An antibody Fv against a Mesorhizobium nucleotidyltransferase domain

The starting design was an antibody Fv that sat across a helical stretch of its target and the loops nearby. That target was a nucleotidyltransferase domain-containing protein from Mesorhizobium sp., possibly just one domain of it. Every structure here was computed, and every effect on binding was judged from a model of the interface, not measured.

Target: MKSRSLLQAAGVFEMIFACRVAGICSDWYVFGSVARGAQLPSDIDILCIVQKPGDVSAVYRASEVHLLRAPIHLRILSVENEASLNFIKRCSAVPLL

Starting design: VH: QVQLQQSGAELVRAGSSVKMSCKASGYTSTAAAFNWVKQRPGQGLEWIGYIKTANGFASYNEKFKGKTTLTVDRSSSTAYMQLRSLTSEDAAVYFCARQYVLYPGGLIILGISWGQGTTLTVSS VL: DIQMTQTTSSLSASLGDRVTISCRASQDVYDILNWYQQKPDGTVKLLIYYADTLHSGVPSRFSGSGSGTDYSLTISNLEHEDIATYFCQQTFDSPKTFGGGTKLEIK

In silico complex, binder last:
Amino acid sequence: MKSRSLLQAAGVFEMIFACRVAGICSDWYVFGSVARGAQLPSDIDILCIVQKPGDVSAVYRASEVHLLRAPIHLRILSVENEASLNFIKRCSAVPLL
Amino acid sequence: QVQLQQSGAELVRAGSSVKMSCKASGYTSTAAAFNWVKQRPGQGLEWIGYIKTANGFASYNEKFKGKTTLTVDRSSSTAYMQLRSLTSEDAAVYFCARQYVLYPGGLIILGISWGQGTTLTVSS
Amino acid sequence: DIQMTQTTSSLSASLGDRVTISCRASQDVYDILNWYQQKPDGTVKLLIYYADTLHSGVPSRFSGSGSGTDYSLTISNLEHEDIATYFCQQTFDSPKTFGGGTKLEIK
């Protein structure tokens, strides 16, 4: 509950919305200390999974202003990369929206 | 439009520390990050890390994590880099490069401005 | 770390020529790649970002292309002011590595 307020204050949902308005098919997660309930994290770790590898740069373009404004560390993986890395399970990533 | 002014050349004794600065002037927004880059002759360019102006969030190349500390003064749009435990391997030109966003007429434009470089010489 | 390779370390060309400088990444960098110009006096400026997007104020005779692991900078109609070293940089993953540079000379 408090993690959602922190993410909103940092503009994470505005960043996700910008990507969706751009037509990017993506799934979003939080991981790291925020996912574990930290109240005063030094950074906010966000994972974005895209369907098409060609959308990786599209996510960066749509996100860049939001990343510059907030202490967000964004990791972007394709579905194929995630299947190989199992990052969601290994990092206990929590889905957003 | 954004200009970066780096602090002057440094001659510093091995084993000590140095702190250099990079000041942004002109139209500056808080949606920016200062990157630092090392250049030695024959070694090319090495990315050291960046620090975000809005919040002081820093990210480092692992190679430099024990060597460097990045800080920023948001009110003056000035970034600082401290190098500690200097050796001859630290002698180089150090650049800052500021990544920023402009909104002229409602358009989003990305830019990167480079400072002129700070030459560091290390004496034994 | 992603290794960035510019196989041509120096290149000599004539005024008015068209040259192409190559940059290869050790893995896909998804077009998240910049090109920089370093003049002989040491000053550096951005030319191209996101592999093919021309930075504001850069002459249109500069262009970028490529995808995946293979990227190129093309300079058309060479002028004296183009004497410089050109670097690529990937900014997809940390550390944000540079190519070794390509020095352009005008004969």
């Amino acid at each position: 509950m408090k993690s959602r307020s922190l993410l909103q204050a940092a503009g994470v949902f505005e960043m996700i919305f910008a990507c969706r308005v751009a037509g990017i098919c993506s799934d979003w997660y939080v991981f790291g200390s925020v996912a574990r309930g930290a109240q005063l994290p030094s950074d906010i770790d966000i994972l974005c999974i895209v369907q098409k590898p060609g959308d990786v740069s599209a996510v960066y373009r749509a996100s860049e202003v939001h990343l510059l404004r907030a202490p967000i560390h964004l990791r972007i993986l394709s579905v194929e990369n995630e299947a190989s890395l199992n990052f969601i399970k290994r990092c206990s990533a929590v889905p957003l929206l | 439009q954004v200009q970066l002014q780096q602090s002057g050349a440094e001659l510093v004794r091995a084993g000590s520390s140095v702190k250099m600065s990079c000041k942004a002037s002109g139209y500056t927004s808080t949606a920016a990050a200062f990157n630092w880059v090392k250049q030695r002759p024959g070694q090319g360019l090495e990315w050291i890390g960046y620090i975000k102006t809005a919040n002081g969030f820093a990210s480092y190349n692992e190679k430099f994590k024990g060597k460097t500390t990045l800080t920023v003064d948001r009110s003056s749009s000035t970034a600082y880099m401290q190098l500690r435990s200097l050796t001859s391997e630290d002698a180089a030109v150090y650049f800052c490069a500021r990544q920023y966003v402009l909104y002229p007429g409602g358009l989003i434009i990305l830019g990167i401005s480079w400072g002129q470089g700070t030459t560091l010489t290390v004496s034994s | 770390d992603i290794q960035m390779t510019q196989t041509t370390s120096s290149l000599s060309a004539s005024l008015g020529d068209r040259v192409t400088i190559s940059c290869r990444a050790s893995q896909d960098v998804y077009d998240i790649l910049n090109w920089y110009q370093q003049k002989p006096d040491g000053t550096v400026k951005l030319l191209i970002y996101y592999a093919d997007t021309l930075h504001s104020g850069v002459p249109s005779r500069f262009s970028g292309s490529g995808s995946g692991t293979d990227y190129s900078l093309t300079i058309s109609n060479l002028e004296h002011e183009d004497i410089a070293t050109y670097f690529c940089q990937q900014t997809f993953d940390s550390p944000k590595t540079f190519g070794g540079g390509t020095k352009l000379e005008i004969k």

HC and LC mark the antibody's heavy and light chains, and residues with neither label belong to the target. Numbering runs sequentially along each chain, not by an antibody scheme.

The LC covered one end of the helical stretch. LC Tyr30 rested on Val56, LC Ile32 on Ser57 and Tyr60, and LC Phe92 on Val56 and Tyr60. LC Tyr50 lay across Tyr60, Arg61 and Glu64, sharing that glutamate as a hydrogen-bond partner with HC Gln99. Farther along, HC Val101 met Val65, HC Lys52 hydrogen-bonded to the backbone of Leu67, Ala70 and Ile72, and HC Phe57 covered Asp43 and Pro71. Each new design was built on the best so far, the incumbent, and compared with it.

Design 1. LC F92Y raised predicted affinity. The tyrosine kept the phenylalanine's contacts with Val56 and Tyr60, including a main-chain hydrogen bond to Tyr60, and added a hydrogen bond to the backbone of Ile76. The new hydroxyl probably accounted for the gain, reaching a polar partner while the ring stayed on its hydrophobic patch. This design became the incumbent.

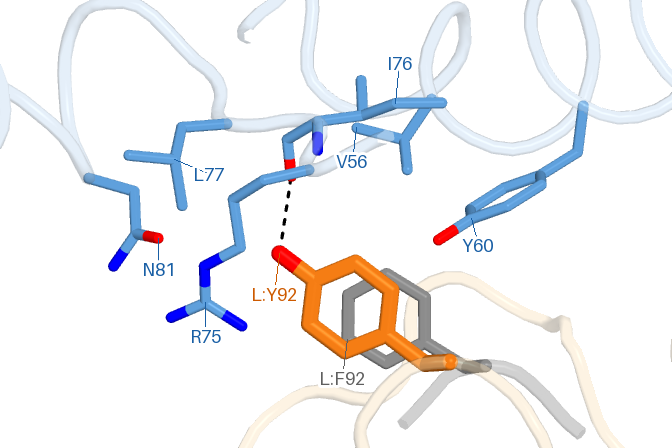
LC F92Y near Val56, Tyr60 and Ile76, with the old side chain in gray, the new one in orange and target residues in blue. Throughout, dashed lines are the polar contacts of just the one model drawn; the text follows the consensus of the predictions, so the two can differ.

Design 2. With HC A32I, predicted affinity was far lower. The alanine had only grazed Leu68, and the variant could not be placed reliably on the target. A branched side chain may have crowded the interface or its own loop, but there were no dependable contacts to check that against.

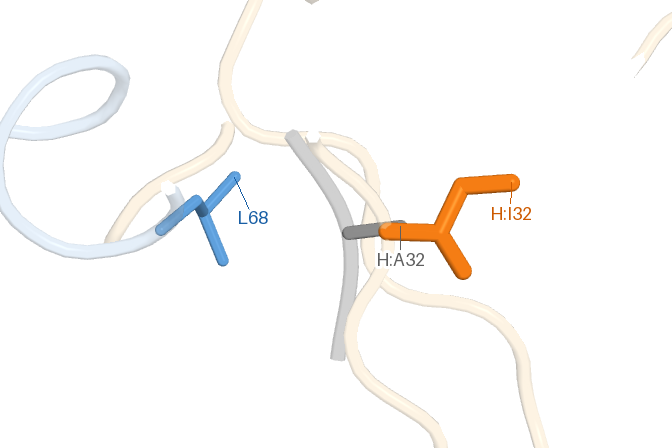
HC A32I beside Leu68, with the variant laid onto the earlier design's pose.

Design 3. HC A32W + HC Y100L + LC Y92I was predicted to bind much more weakly. Again no trustworthy pose emerged. Both HC positions had been in faint contact with Leu68, while LC Tyr92 had supplied a ring and the hydrogen bond to Ile76, neither of which isoleucine can offer. Bulk at HC 32 was a suspect once more, though the changes could not be separated.

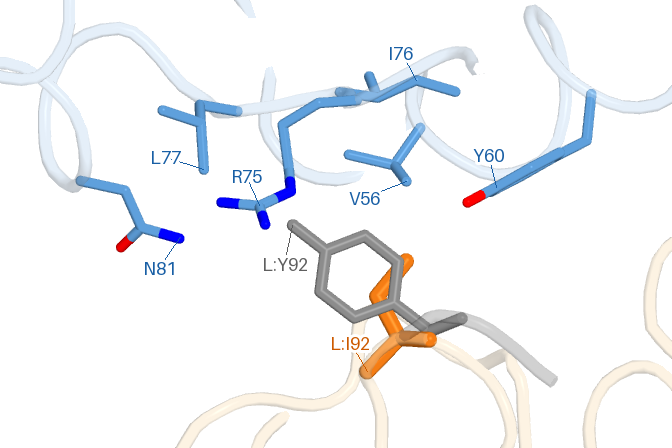
LC Y92I with Val56, Tyr60 and Ile76.

Design 4. For LC Y50L + LC T53R + LC D93S, predicted affinity was lower. LC Leu50 still touched Tyr60 and Arg61 but lost Glu64, having no hydroxyl to offer it. LC Thr53 had hydrogen-bonded to Arg61, and its replacement put one positive charge close to another. LC Ser93 gave up a marginal contact with Arg75. The lost hydrogen bonds and the repulsion were both plausible costs.

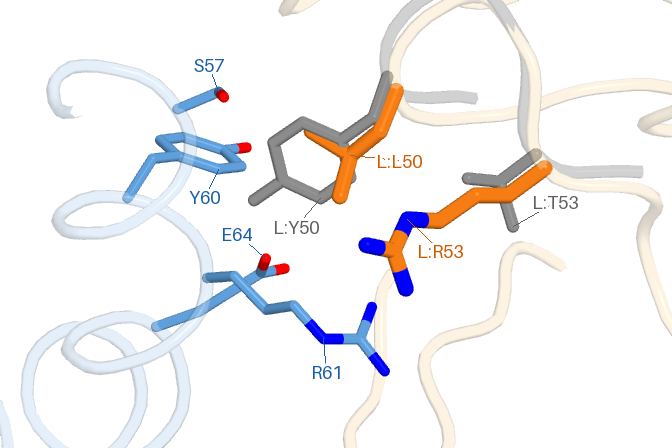
LC Y50L + LC T53R with Tyr60, Arg61 and Glu64.

Design 5. HC F57H left predicted affinity essentially unchanged. Histidine lay against Asp43 and Pro71 just as phenylalanine had, so this loop surface seemed to accept a smaller, more polar ring. The incumbent stayed.

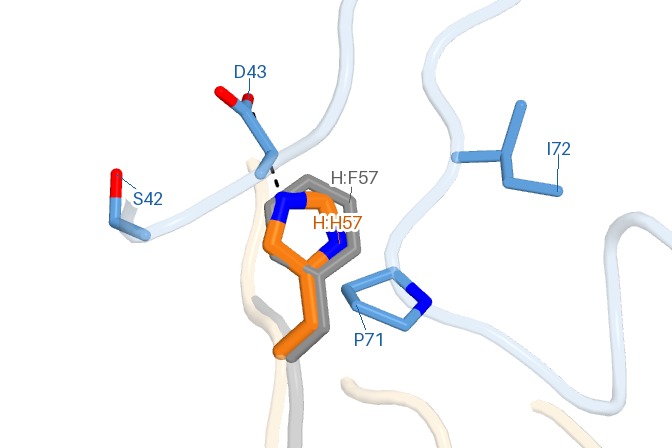
HC F57H with Asp43 and Pro71.

Design 6. HC Y100R + LC Y50R sent predicted affinity far lower. The complex was too uncertain to yield new contacts. HC Tyr100 had only brushed Leu68, whereas LC Tyr50 had spanned Tyr60, Arg61 and Glu64. Arginine might pair with Glu64, but it would also sit near Arg61 and lack the broad ring. Either change could have been responsible.

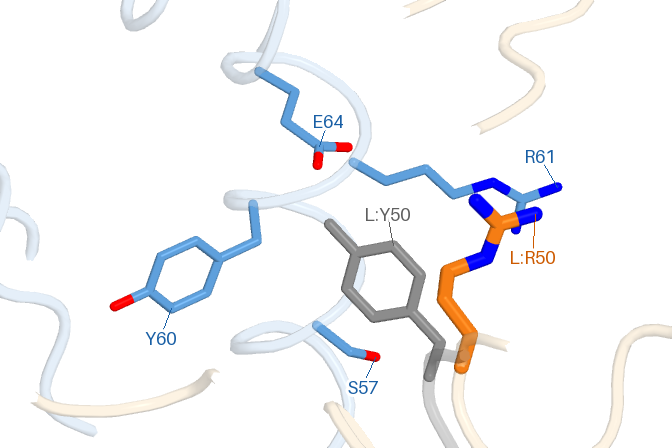
LC Y50R with Tyr60, Arg61 and Glu64.

Design 7. With LC Y30R, the Fv was predicted to bind far more weakly. In the incumbent, the tyrosine rested on Pro53 and Val56, and without it the model found no reliable placement. A flexible, charged side chain was presumably a poor substitute for a flat ring on that nonpolar patch.

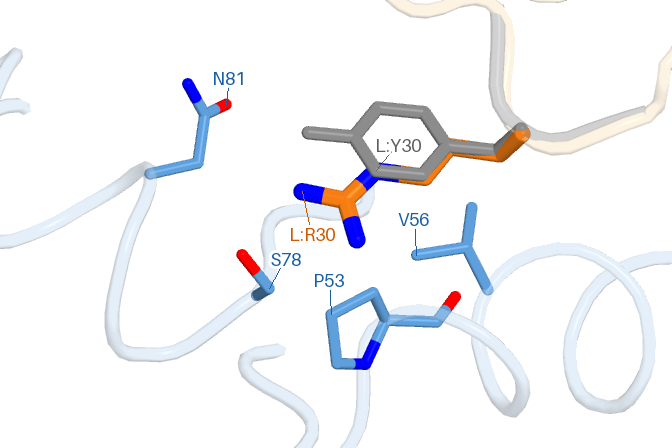
LC Y30R near Pro53 and Val56, with the variant laid onto the earlier design's pose.

Design 8. HC K52L + LC Y50H + LC Y92F had lower predicted affinity. HC Leu52 kept the lysine's contact with Leu68 but could not hydrogen-bond to the backbone of Leu67, Ala70 and Ile72. A lysine's amino group suits exposed carbonyls like those at the end of a helix. LC His50 kept a hydrogen bond to Glu64 but left Tyr60, and LC Phe92 lost the bonds to Ile76 and Tyr60. HC Gln99 also let go of Glu64. With so much altered, no single loss could be blamed.

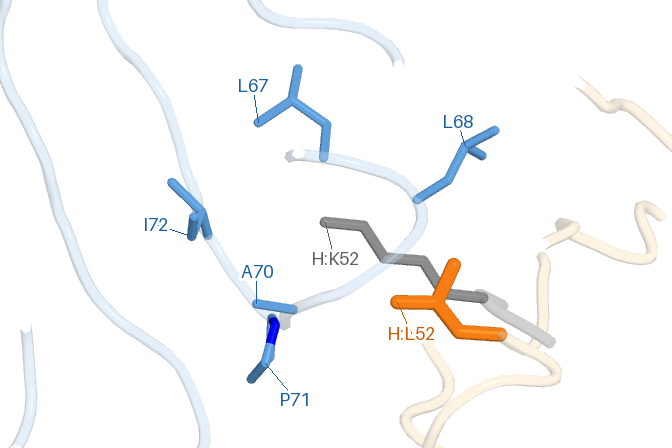
HC K52L with Leu67, Leu68, Ala70 and Ile72.

Design 9. LC Y92E lowered predicted affinity. Where tyrosine had engaged Val56, Tyr60 and Ile76, glutamate made no lasting contact, and LC Tyr30 slipped off Pro53 as well. The site apparently favored an aromatic ring, with polarity useful at its tip.

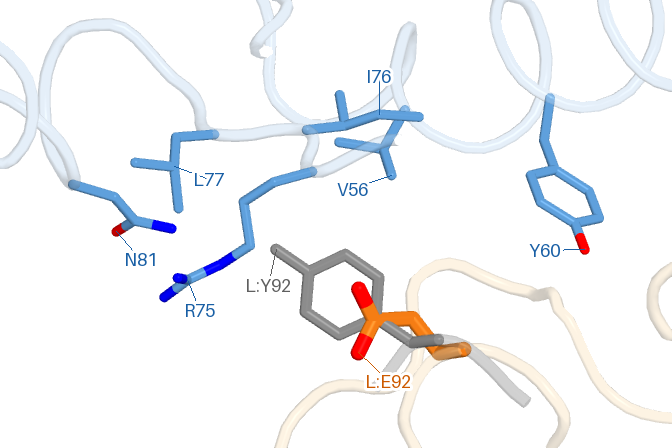
LC Y92E with Val56, Tyr60 and Ile76.

Design 10. With LC Y30K, predicted affinity was much lower. Lysine still reached Val56 and formed a hydrogen bond to Asn81, but it no longer covered Pro53. Elsewhere, LC Asp52 gained a salt bridge with Arg61. These new polar contacts evidently did not make up for the ring.

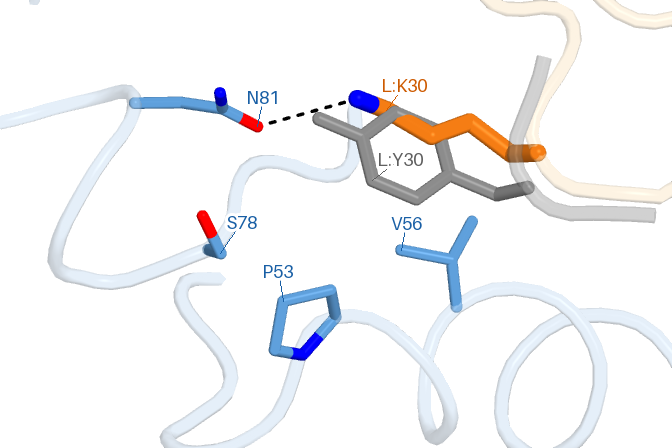
LC Y30K with Pro53, Val56 and Asn81.

Design 11. HC T30D + LC T91R was predicted to bind more tightly. HC Asp30 only skimmed Leu68, as the threonine had, and neither the old nor the new residue at LC 91 held a steady contact in this comparison. The one addition was HC Lys52 settling against Leu67. The contacts did little to explain the gain, and neither change was tested alone. Both were carried forward in the new incumbent.

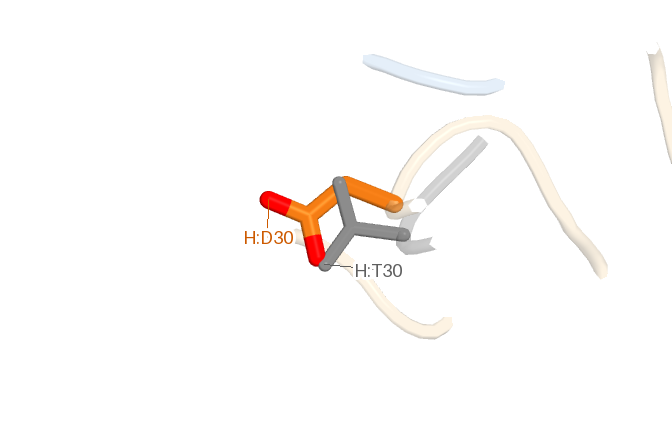
HC T30D, with no target residue close enough to be drawn.

Design 12. After HC A54L + HC V101A, predicted affinity was about the same. HC Leu54 leaned on Arg69 as the alanine had. HC Ala101 kept Val65 but fell short of Glu64 and Leu68, which the valine had reached, and HC Lys52 no longer lay against Leu67. Those contacts seemed dispensable, unless the leucine offset their loss. Neither change was kept from this design.

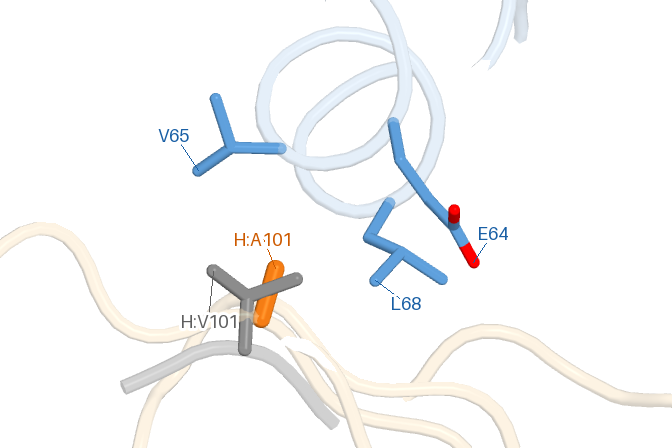
HC V101A with Glu64, Val65 and Leu68.

Design 13. For HC V101A + LC H55A + LC K96R, predicted affinity was higher. HC Ala101 now made only glancing contact with Glu64, Val65 and Leu68. LC 55 had no steady contact before or after, and LC Arg96 just reached Tyr60. The larger differences lay elsewhere: HC Tyr103 came to rest on Arg61 and Ala62, and HC Ile108 on Arg61. Meanwhile HC Leu110 drew back from Glu64, LC Ile32 left Ser57, and LC Thr53 lost its hydrogen bond to Arg61.

The HC's third binding loop may have found a better seat on the helix. Since HC V101A had brought no gain in design 12, the credit could only go to the combination, which became the incumbent.

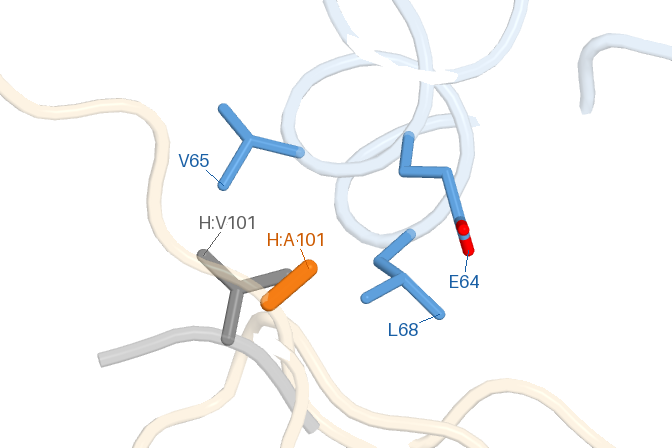
HC V101A with Glu64, Val65 and Leu68.

Design 14. LC Y30D was predicted to bind much more weakly. In this incumbent the tyrosine covered Pro53 and Val56 and also hydrogen-bonded to Asn81, whereas aspartate kept only Val56. HC Tyr103 and HC Ile108 lost their hold on the helix too, although some older contacts returned. Both signs of charge had now fared badly at LC 30, suggesting that the uncharged ring was what mattered.

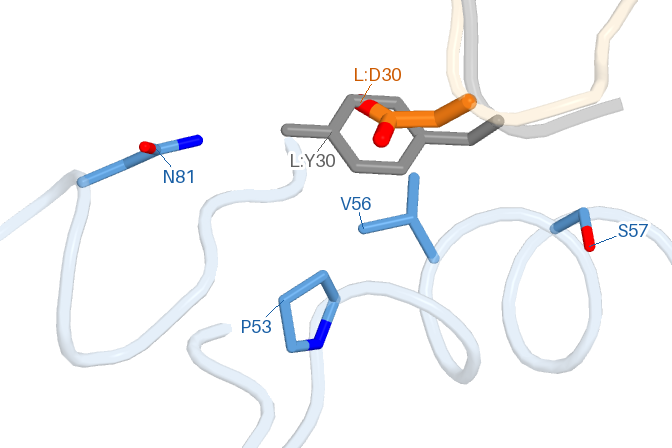
LC Y30D with Pro53, Val56 and Asn81.

Design 15. HC A54L + HC L110V made no real difference to predicted affinity. HC Leu54 again stayed on Arg69, and HC Val110 was as marginal to Glu64 as the leucine had been. HC Ala31 picked up Arg69, and a main-chain hydrogen bond to Tyr60, by now held by LC Arg91, passed to LC Tyr92. Extra bulk at HC 54 appeared to bring nothing, and the incumbent stood.

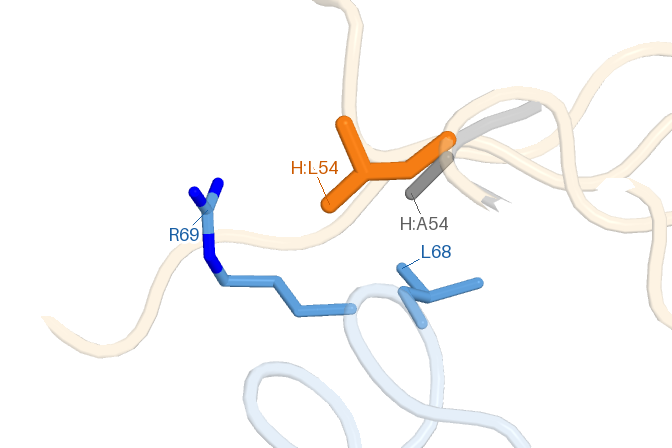
HC A54L with Leu68 and Arg69.

Design 16. With HC L110V alone, predicted affinity held level. Both side chains only grazed Glu64, so shortening this one had little to disturb. LC Arg91 lost its main-chain bond to Tyr60 without evident cost. The change was not kept.

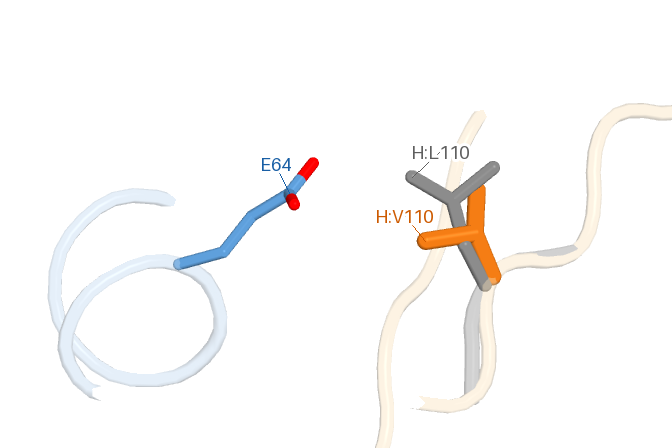
HC L110V beside Glu64.

Design 17. HC F57V + HC I108L was predicted to bind about as tightly as the incumbent. HC Val57 kept Pro71 but not Asp43, while HC Leu108 added Glu64 to the isoleucine's contact with Arg61. Among other shifts, LC Ile32 and LC Tyr50 met Ser57. A ring at HC 57 looked optional, although one change might have masked the other. Neither was adopted.

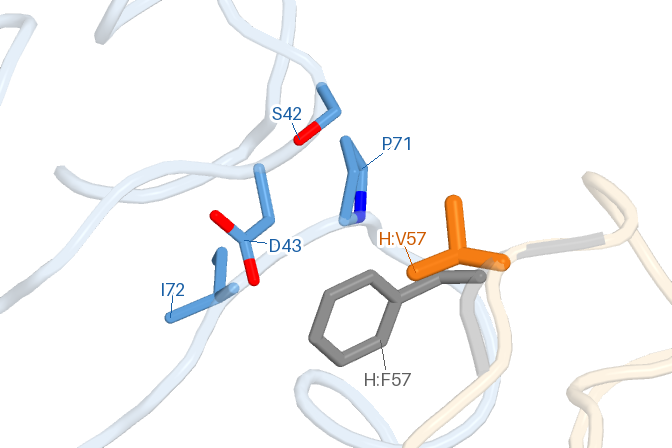
HC F57V with Asp43 and Pro71.

Design 18. HC I108L on its own gave much the same predicted affinity. Leucine again touched both Arg61 and Glu64, and the main-chain bond to Tyr60 again moved from LC Arg91 to LC Tyr92. Either aliphatic shape seemed to suit the nonpolar stem of Arg61, and HC F57V had probably been close to neutral too. The incumbent remained.

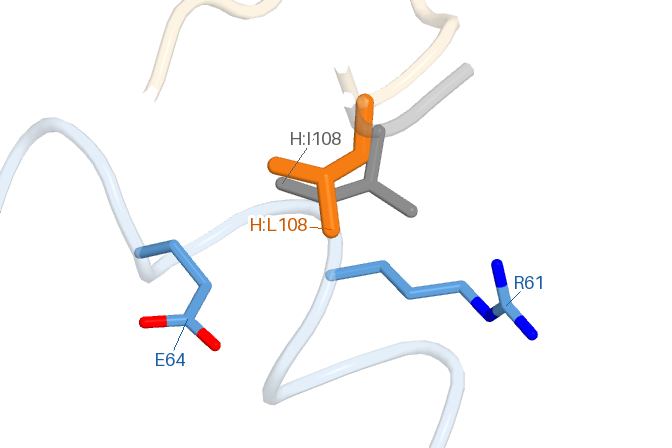
HC I108L with Arg61 and Glu64.

The best design overall was design 13, carrying HC T30D + HC V101A + LC H55A + LC T91R + LC F92Y + LC K96R. Its predicted affinity was far higher than that of the start, and its interface was modelled with confidence. In that model LC Arg91 formed a salt bridge with Glu64, a contact not seen when the arginine first came in.

Final design: VH: QVQLQQSGAELVRAGSSVKMSCKASGYTSDAAAFNWVKQRPGQGLEWIGYIKTANGFASYNEKFKGKTTLTVDRSSSTAYMQLRSLTSEDAAVYFCARQYALYPGGLIILGISWGQGTTLTVSS VL: DIQMTQTTSSLSASLGDRVTISCRASQDVYDILNWYQQKPDGTVKLLIYYADTLASGVPSRFSGSGSGTDYSLTISNLEHEDIATYFCQQRYDSPRTFGGGTKLEIK

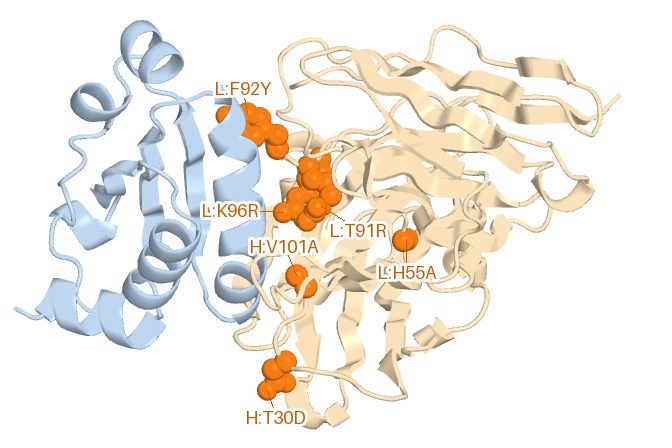
The whole final complex, with the target in pale blue, the binder in pale orange and side chains that differ from the start as orange spheres.

What did this target want from a binder? Most clearly, the predictions favored tyrosines around Val56: one at LC 30, covering Pro53 and reaching Asn81, and one at LC 92, bonding to the backbone of Ile76. They also favored keeping LC Tyr50 across Tyr60, Arg61 and Glu64, and HC Lys52 against the backbone of Leu67, Ala70 and Ile72, though those positions were only changed alongside others. In the best model, Glu64 took polar partners in HC Gln99 and LC Arg91, while Arg61 was covered by HC Tyr103 and an aliphatic side chain at HC 108. There was latitude at HC 54, HC 57 and HC 110. The predictions went against charged residues at LC 30, glutamate at LC 92 and anything as large as isoleucine at HC 32, and, less certainly, against arginine placed close to Arg61.